# Substitutions in a minibinder against a RelE/StbE family toxin

The binder covered a surface where strands meet helices on its target, an addiction module toxin of the RelE/StbE family from the Microgenomates group. This surface combines exposed strand backbone, aliphatic and aromatic side chains, and several charged groups.

Target sequence: MDKKFEVYTLKKIDKHLNRIHPNDKKRILGYFVKLYDSPFPKGFDIIKLEGTINSFRARIGKVRIIYTVNYKQKEIIIIKVKYRKNAYRN

Starting binder, 68 residues: ERSPLSFILVRLLRDGDFSEREIKILYRLLRRIARRSSSPEERRAIIRAARRALRARGFTDEEIEELE

In silico complex, binder last:
Amino acid sequence: MDKKFEVYTLKKIDKHLNRIHPNDKKRILGYFVKLYDSPFPKGFDIIKLEGTINSFRARIGKVRIIYTVNYKQKEIIIIKVKYRKNAYRN
Amino acid sequence: ERSPLSFILVRLLRDGDFSEREIKILYRLLRRIARRSSSPEERRAIIRAARRALRARGFTDEEIEELE
Repeated sequence: MDKKFEVYTLKKIDKHLNRIHPNDKKRILGYFVKLYDSPFPKGFDIIKLEGTINSFRARIGKVRIIYTVNYKQKEIIIIKVKYRKNAYRN
Repeated sequence: ERSPLSFILVRLLRDGDFSEREIKILYRLLRRIARRSSSPEERRAIIRAARRALRARGFTDEEIEELE
């Protein structure tokens, strides 16, 4: 059966996105849309974050997306969008 | 505090630092989100907001219809 999730972001995500290069934003937004179909879209590097309740990290090129999944309410909340720590400092 | 993803995407469509090509892609993504809405009213609201955002960027109604 199809799992339909509502997708939300924290209000701070605008500030995170302003620091992301446009080409990377396009890939990230594509990933966000896929979350409506599945909390774990196939073909992506996704891990569960230890010590958290249903928080996950997806790696989209140089960018990491952190989000939570609430199965009971069928909600996904996008928490953070950041470049990898060393992606553009090296 | 949280906001529906569609709300953020509409703002990015209107004001984001994107090329015209990227704006067209973003519009199509918003239409996909709208089609997934369980509410016909919400679906219409998202599409109307997305079209207004394109007009604000200088798209004509004909150009918008071509993207649909």

All structures and outcomes were computed from models of the interface rather than measured. Each step modified the working design, the best sequence up to that point, and was compared with it. Residues belong to the binder unless identified as the target's.

## Step 1: p.Pro4Asn and p.Arg11His

With p.Pro4Asn and p.Arg11His, predicted binding was much weaker. Pro4, in the binder's strand, had rested against target Tyr8, while Arg11 in helix 1 formed a salt bridge with target Asp14. Histidine is shorter and mostly uncharged, but the variant could not be placed reliably, leaving the cause uncertain.

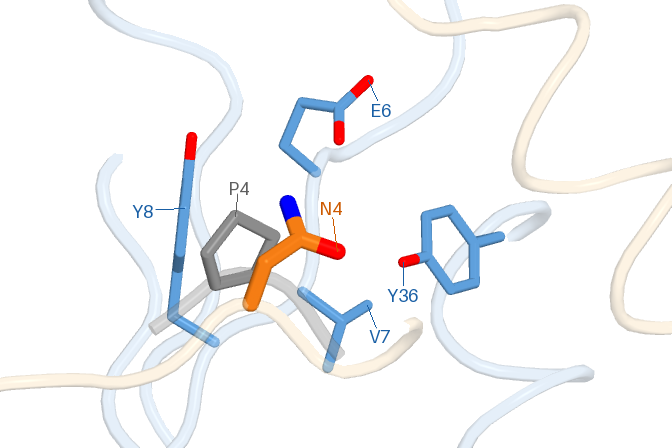
The p.Pro4Asn site, with the old side chain in gray, the new one in orange, and target Glu6, Val7, Tyr8 and Tyr36 in blue. In every panel, a dashed line is a polar contact in that particular model; only those that persist from model to model count as bonds in the text.

## Step 2: p.Pro4Ala and p.Arg36His

Combining p.Pro4Ala with p.Arg36His decreased predicted affinity. The pair removed the proline ring beside target Tyr8 and the helix 2 arginine that paired with target Asp37. No dependable binding orientation emerged, and either loss could have mattered.

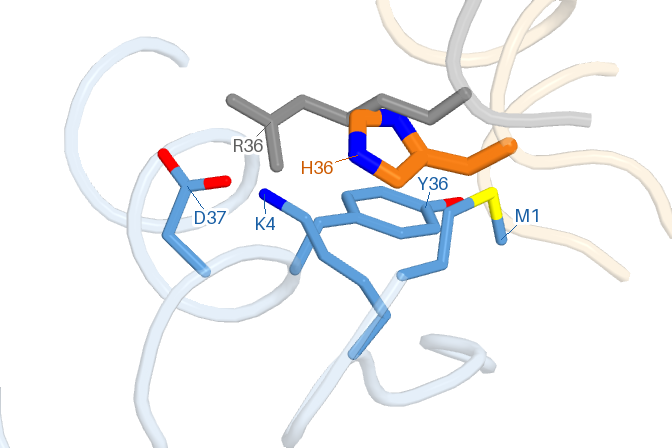
The p.Arg36His site with target Lys4, Tyr36 and Asp37.

## Step 3: p.Leu29Gln

The p.Leu29Gln variant far outperformed the start in silico and became the working design. In helix 2, binder Leu29 had touched target Leu29 and Val33; glutamine kept only the valine contact. Target Leu29 gained Phe18 as a partner and lost its packing with Lys-free helix 1 residue Leu9. A polar side chain may have let the helices settle differently, although these shifts hardly explain so large a gain.

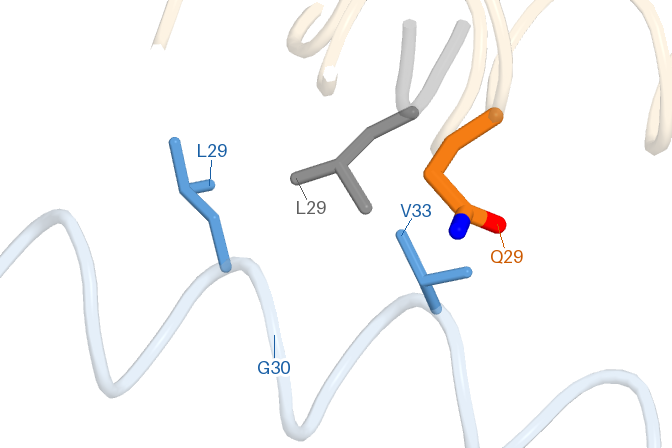
The p.Leu29Gln site with target Leu29, Gly30 and Val33.

## Step 4: p.Ile33Asp

Predicted affinity decreased sharply with p.Ile33Asp. Ile33 in helix 2 had lain against target Val33 and Tyr36, whereas the variant had no well-defined placement. Burying a carboxylate against these largely nonpolar side chains was probably costly.

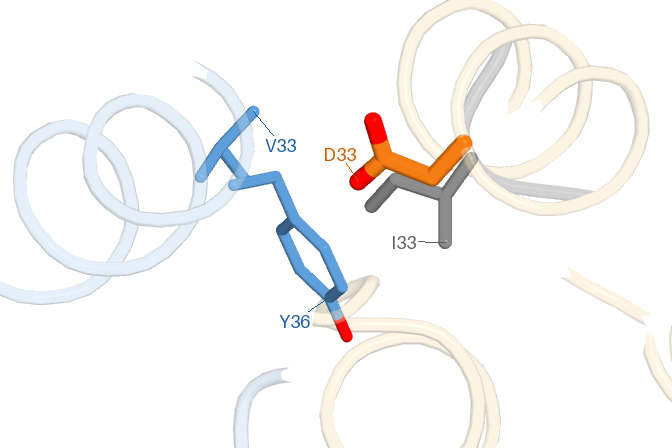
The p.Ile33Asp variant laid onto the earlier pose, with target Val33 and Tyr36.

## Step 5: p.Pro4Gln and p.Arg11Lys

A variant carrying p.Pro4Gln and p.Arg11Lys was predicted to bind far more weakly. Its position was too uncertain to trace the former contacts with target Tyr8 and Asp14. Lysine preserved the charge, suggesting a role for arginine's geometry, proline's rigid ring, or both.

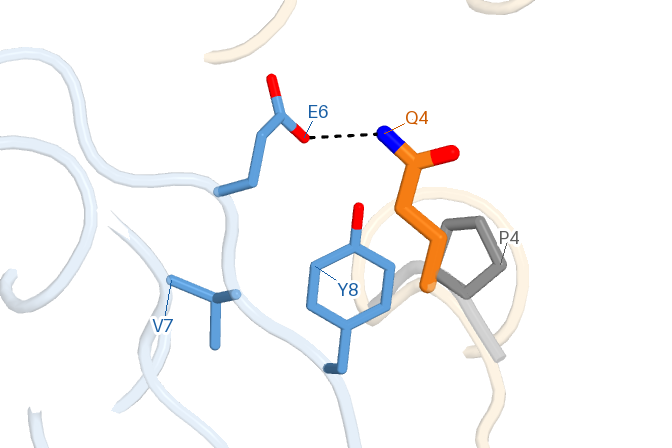
The p.Pro4Gln site with target Glu6, Val7 and Tyr8.

## Step 6: p.Glu1Gln

The p.Glu1Gln substitution left predicted affinity about the same and was not retained. The terminal residue stopped packing against target Lys11 but kept their backbone hydrogen bond, which requires no particular side chain.

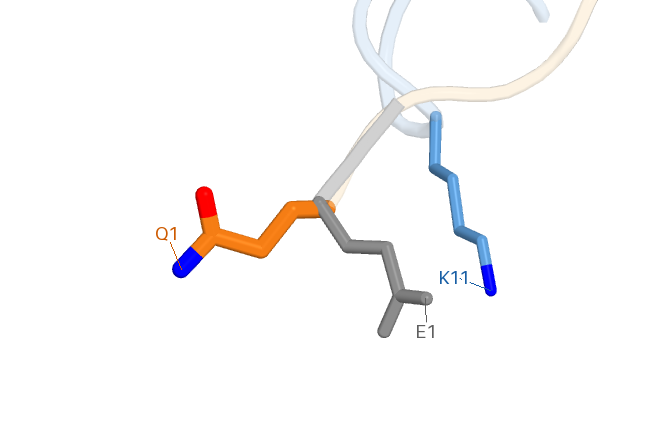
The p.Glu1Gln site with target Lys11.

## Step 7: p.Leu5Ala and p.Ile33Thr

Together, p.Leu5Ala and p.Ile33Thr greatly underperformed in silico. Leu5 in helix 1 had nestled among target Val7, Thr9, Phe32 and Tyr36, and Ile33 had covered target Val33 and Tyr36. Both replacements offered less nonpolar surface, a plausible reason why no convincing complex was modelled.

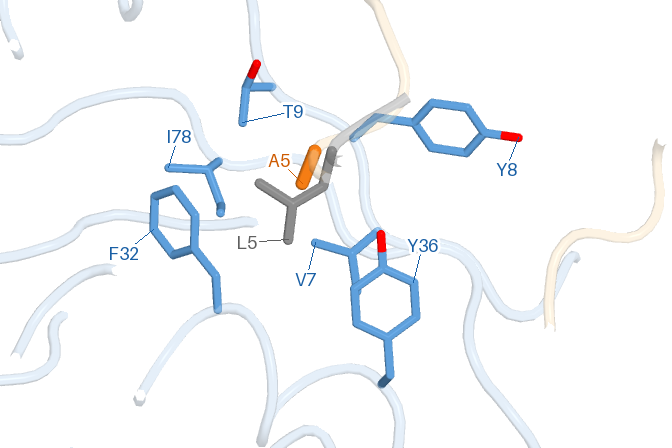
The p.Leu5Ala site with target Val7, Thr9, Phe32, Tyr36 and Ile78.

## Step 8: p.Arg11Asn and p.Phe18Gln

Predicted binding was much weaker after p.Arg11Asn and p.Phe18Gln. Arg11 had paired with target Asp14, and loop residue Phe18 had leaned on target Lys26 and Leu29. Neither amide maintained a target contact, and packing also lapsed between Glu1 and target Lys11 and between Leu5 and target Thr9. Lost charge pairing and lost aromatic surface may both have contributed.

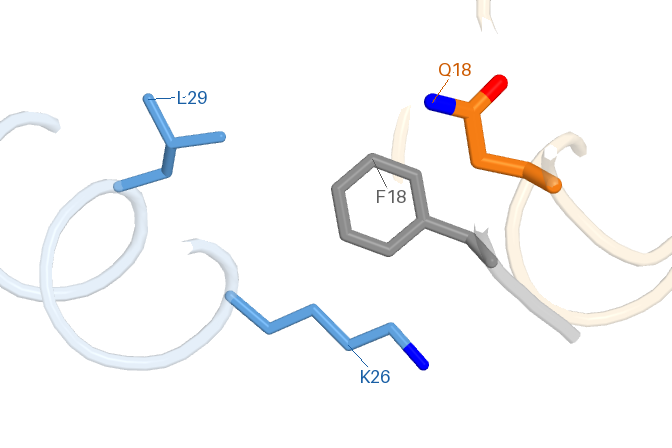
The p.Phe18Gln site with target Lys26 and Leu29.

## Step 9: p.Leu9Phe

The p.Leu9Phe variant performed comparably in silico and was set aside. Leu9 in helix 1 had only grazed target Leu29 and Val33, while the larger ring engaged both. Gains elsewhere, including Ile8 against target Leu17, may have been offset by losses such as Pro4 against target Tyr8.

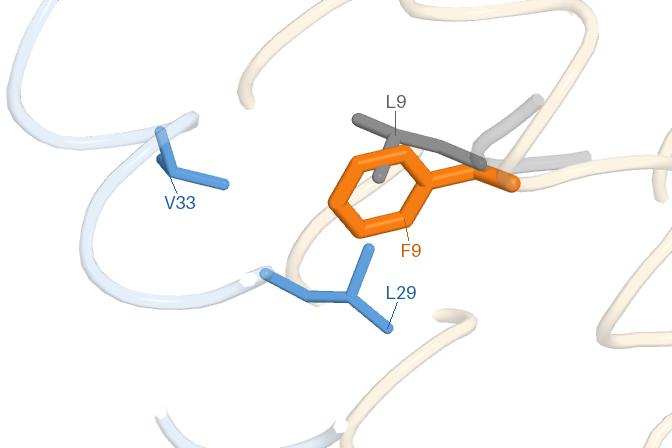
The p.Leu9Phe site with target Leu29 and Val33.

## Step 10: p.Ile33Tyr and p.Arg36Tyr

Introducing p.Ile33Tyr and p.Arg36Tyr greatly decreased predicted affinity. Ile33 had fitted against target Val33 and Tyr36, while Arg36 touched that tyrosine and hydrogen-bonded to the backbone of target Phe5. Two bulky rings may have crowded this face of helix 2, though the modelled arrangement was too doubtful to tell.

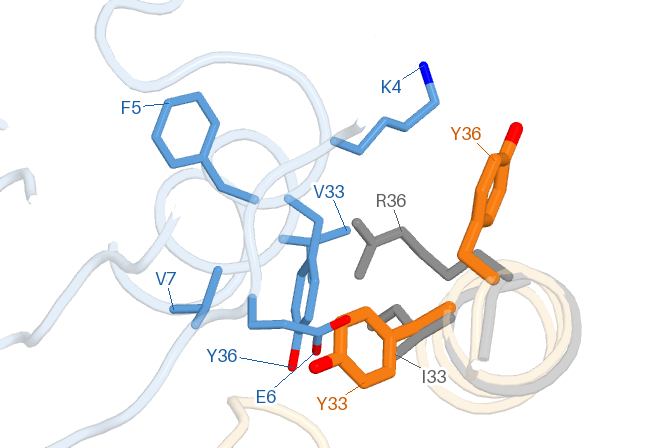
The p.Ile33Tyr and p.Arg36Tyr variant laid onto the earlier pose, with target Lys4, Phe5, Val33 and Tyr36.

## Step 11: p.Ser3Ile and p.Ile8Leu

With p.Ser3Ile and p.Ile8Leu, the binder was predicted to bind more tightly, and both were carried forward. Ile3 kept the strand's backbone hydrogen bond to target Thr9 and added packing against it. Leu8 retained contact with that threonine and also reached target Asp14. Arg2 gained target Ile77, while Glu1 lost packing with target Lys11. Isoleucine's preference for strands and leucine's different branching could each have helped.

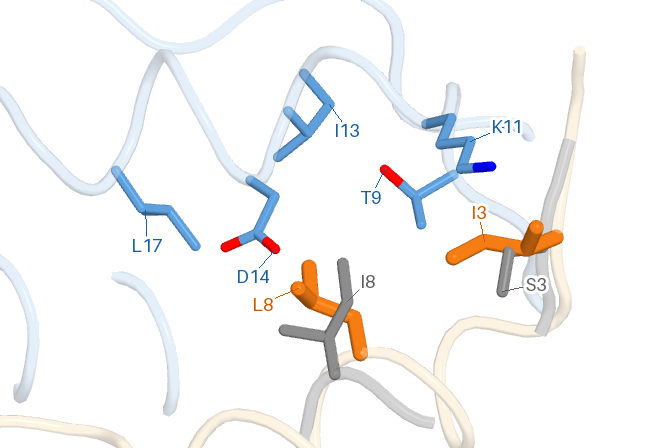
The p.Ser3Ile and p.Ile8Leu sites with target Thr9, Lys11, Ile13, Asp14 and Leu17.

## Step 12: p.Leu8Met and p.Glu42Pro

Predicted binding was essentially unchanged by p.Leu8Met and p.Glu42Pro, and neither was kept. Flexible Met8 added target Leu17 and Phe32 to leucine's contacts, while position 42 in helix 3 had no persistent target partner before or after. Broader contact brought no evident net benefit.

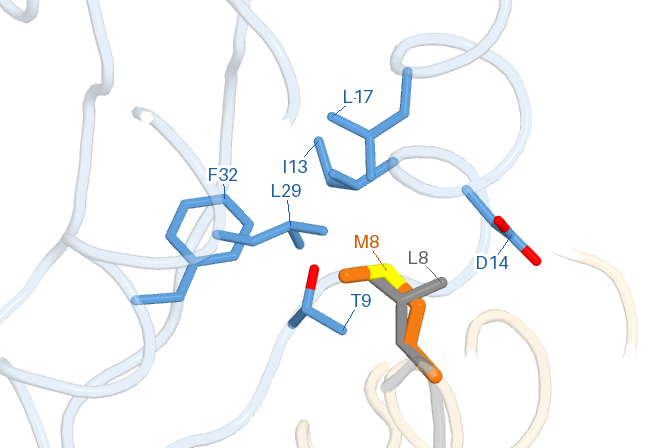
The p.Leu8Met site with target Thr9, Asp14, Leu17 and Phe32.

## Step 13: p.Leu9Met and p.Arg36Phe

The combination of p.Leu9Met and p.Arg36Phe underperformed in silico. Met9 settled against target Val33, which leucine had only brushed. Phe36 lay against target Lys4 and Tyr36, giving up a backbone hydrogen bond with that lysine and the salt bridge to target Asp37. Arg2, Ile3 and Leu5 also lost packing. The new nonpolar contacts apparently did not compensate.

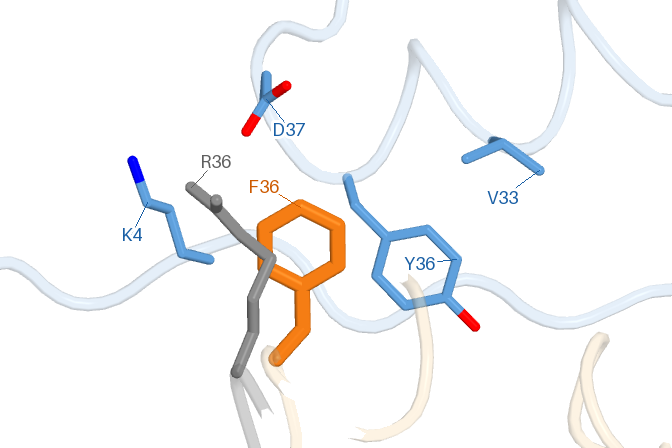
The p.Arg36Phe site with target Lys4, Val33, Tyr36 and Asp37.

## Step 14: p.Ser6Ala and p.Gly16Ala

Predicted affinity increased with p.Ser6Ala and p.Gly16Ala, and both entered the working design. Position 6 kept its backbone hydrogen bond to target Tyr36, and loop position 16 still lacked a stable target contact. Elsewhere, Leu5 gained target Tyr8 and Leu8 gained target Ile13 and Leu17, while Leu12 lost target Leu29. The benefit may have been indirect, since alanine favors helices more than serine does and is less flexible than glycine.

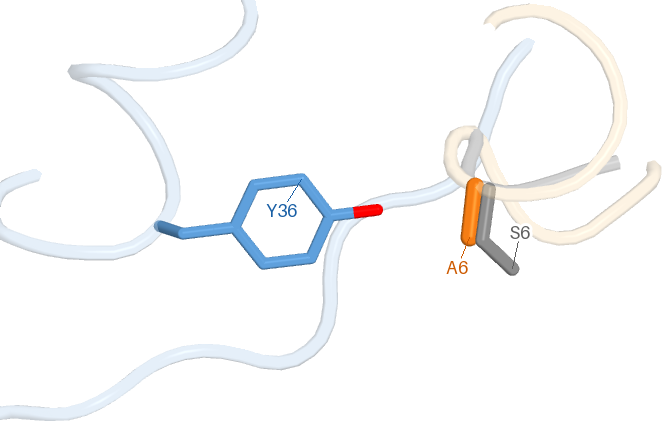
The p.Ser6Ala site with target Tyr36.

## Step 15: p.Leu9Met

On its own, p.Leu9Met made little difference to predicted affinity and was not adopted. Methionine met target Leu29 and Phe32 as leucine had, and Leu12 regained target Leu29. This pointed to p.Arg36Phe as the likelier liability in step 13, although the working design had since changed.

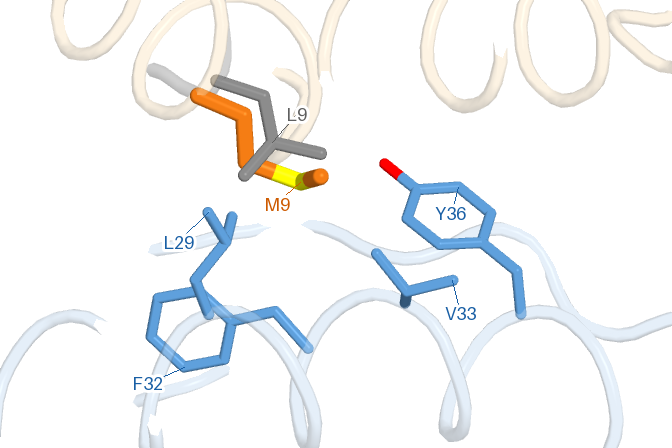
The p.Leu9Met site with target Leu29, Phe32, Val33 and Tyr36.

## Step 16: p.Ala6Trp and p.Asp17Tyr

Pairing p.Ala6Trp with p.Asp17Tyr weakened predicted binding. Trp6 kept the backbone bond to target Tyr36 without adding contacts. In the loop, Tyr17 preserved contacts with target Pro22 and Lys26 but lost aspartate's salt bridge to target Lys25. Leu8 also parted from target Thr9. Either the missing charge or the added bulk could have been responsible.

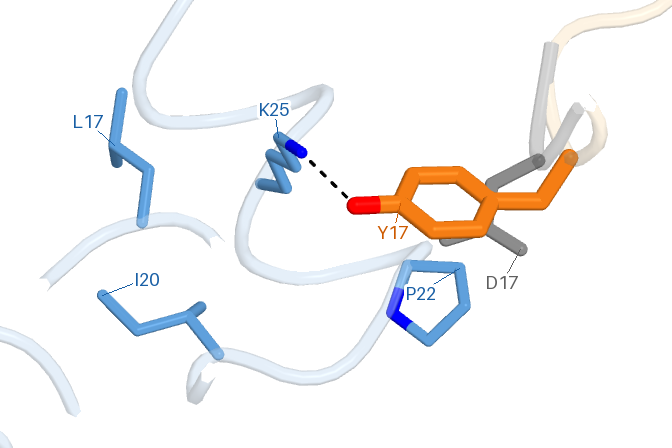
The p.Asp17Tyr site with target Leu17, Ile20, Pro22 and Lys25.

## Step 17: p.Arg2Trp and p.Leu26Lys

The variant with p.Arg2Trp and p.Leu26Lys was predicted to bind much more weakly. Trp2 kept target Ile77, exchanged target Tyr8 for target Leu10, and forfeited the salt bridge to target Glu75. In helix 2, Lys26 abandoned leucine's contact with target Leu29, which also lost Leu9 while gaining Leu12. Asp17 no longer paired with target Lys25. Disrupted charge pairing and packing probably shared the cost.

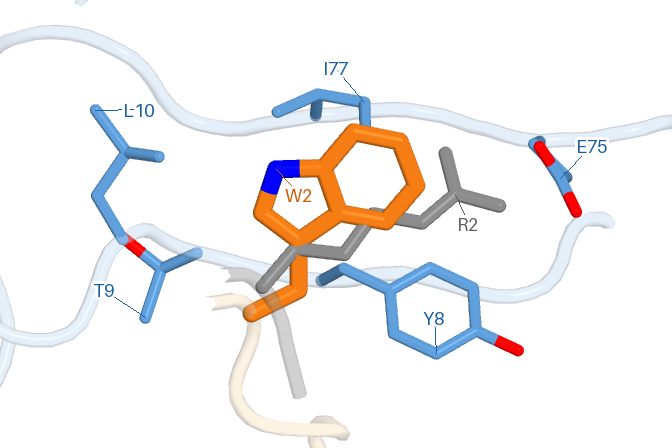
The p.Arg2Trp site with target Tyr8, Leu10, Glu75 and Ile77.

## The final design and the target's preferences

The best design was that of step 14, carrying p.Ser3Ile, p.Ser6Ala, p.Ile8Leu, p.Gly16Ala and p.Leu29Gln. Its complex was modelled with confidence, and its predicted binding was far stronger than that of the start.

Final sequence: ERIPLAFLLVRLLRDADFSEREIKILYRQLRRIARRSSSPEERRAIIRAARRALRARGFTDEEIEELE

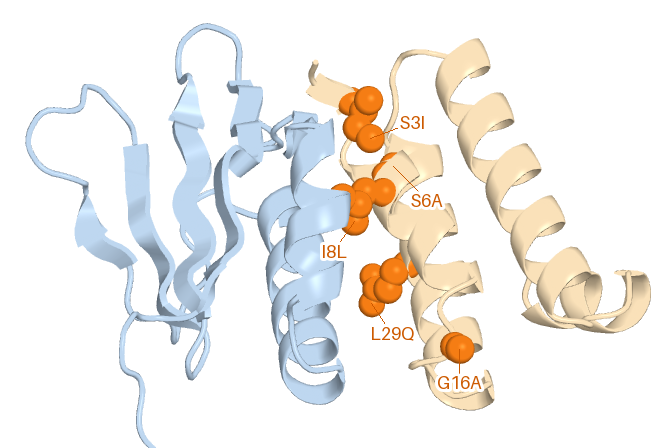
The final complex, with the target in pale blue, the binder in pale orange, and side chains that differ from the start as orange spheres.

The predictions favored a binder whose first residues hydrogen-bond to the backbone of target Val7, Thr9 and Lys11, with Ile3 and Pro4 packed alongside. Nonpolar side chains carried the center: Leu5 against target Val7, Phe32 and Tyr36, Leu8 against target Ile13 and Leu17, Phe18 and Leu26 against target Leu29, and Ile33 against target Tyr36. Around them, Arg2, Arg11, Asp17 and Arg36 complemented target Glu75, Asp14, Lys25 and Asp37, respectively.

The models preferred glutamine to leucine at binder position 29, favored the alanine pair at 6 and 16, and tolerated leucine, methionine or phenylalanine at 9. They argued most directly against aspartate at 33. They also disfavored shrinking the nonpolar anchors, making them polar, or exchanging salt-bridging residues for aromatic ones, although that evidence came from paired substitutions.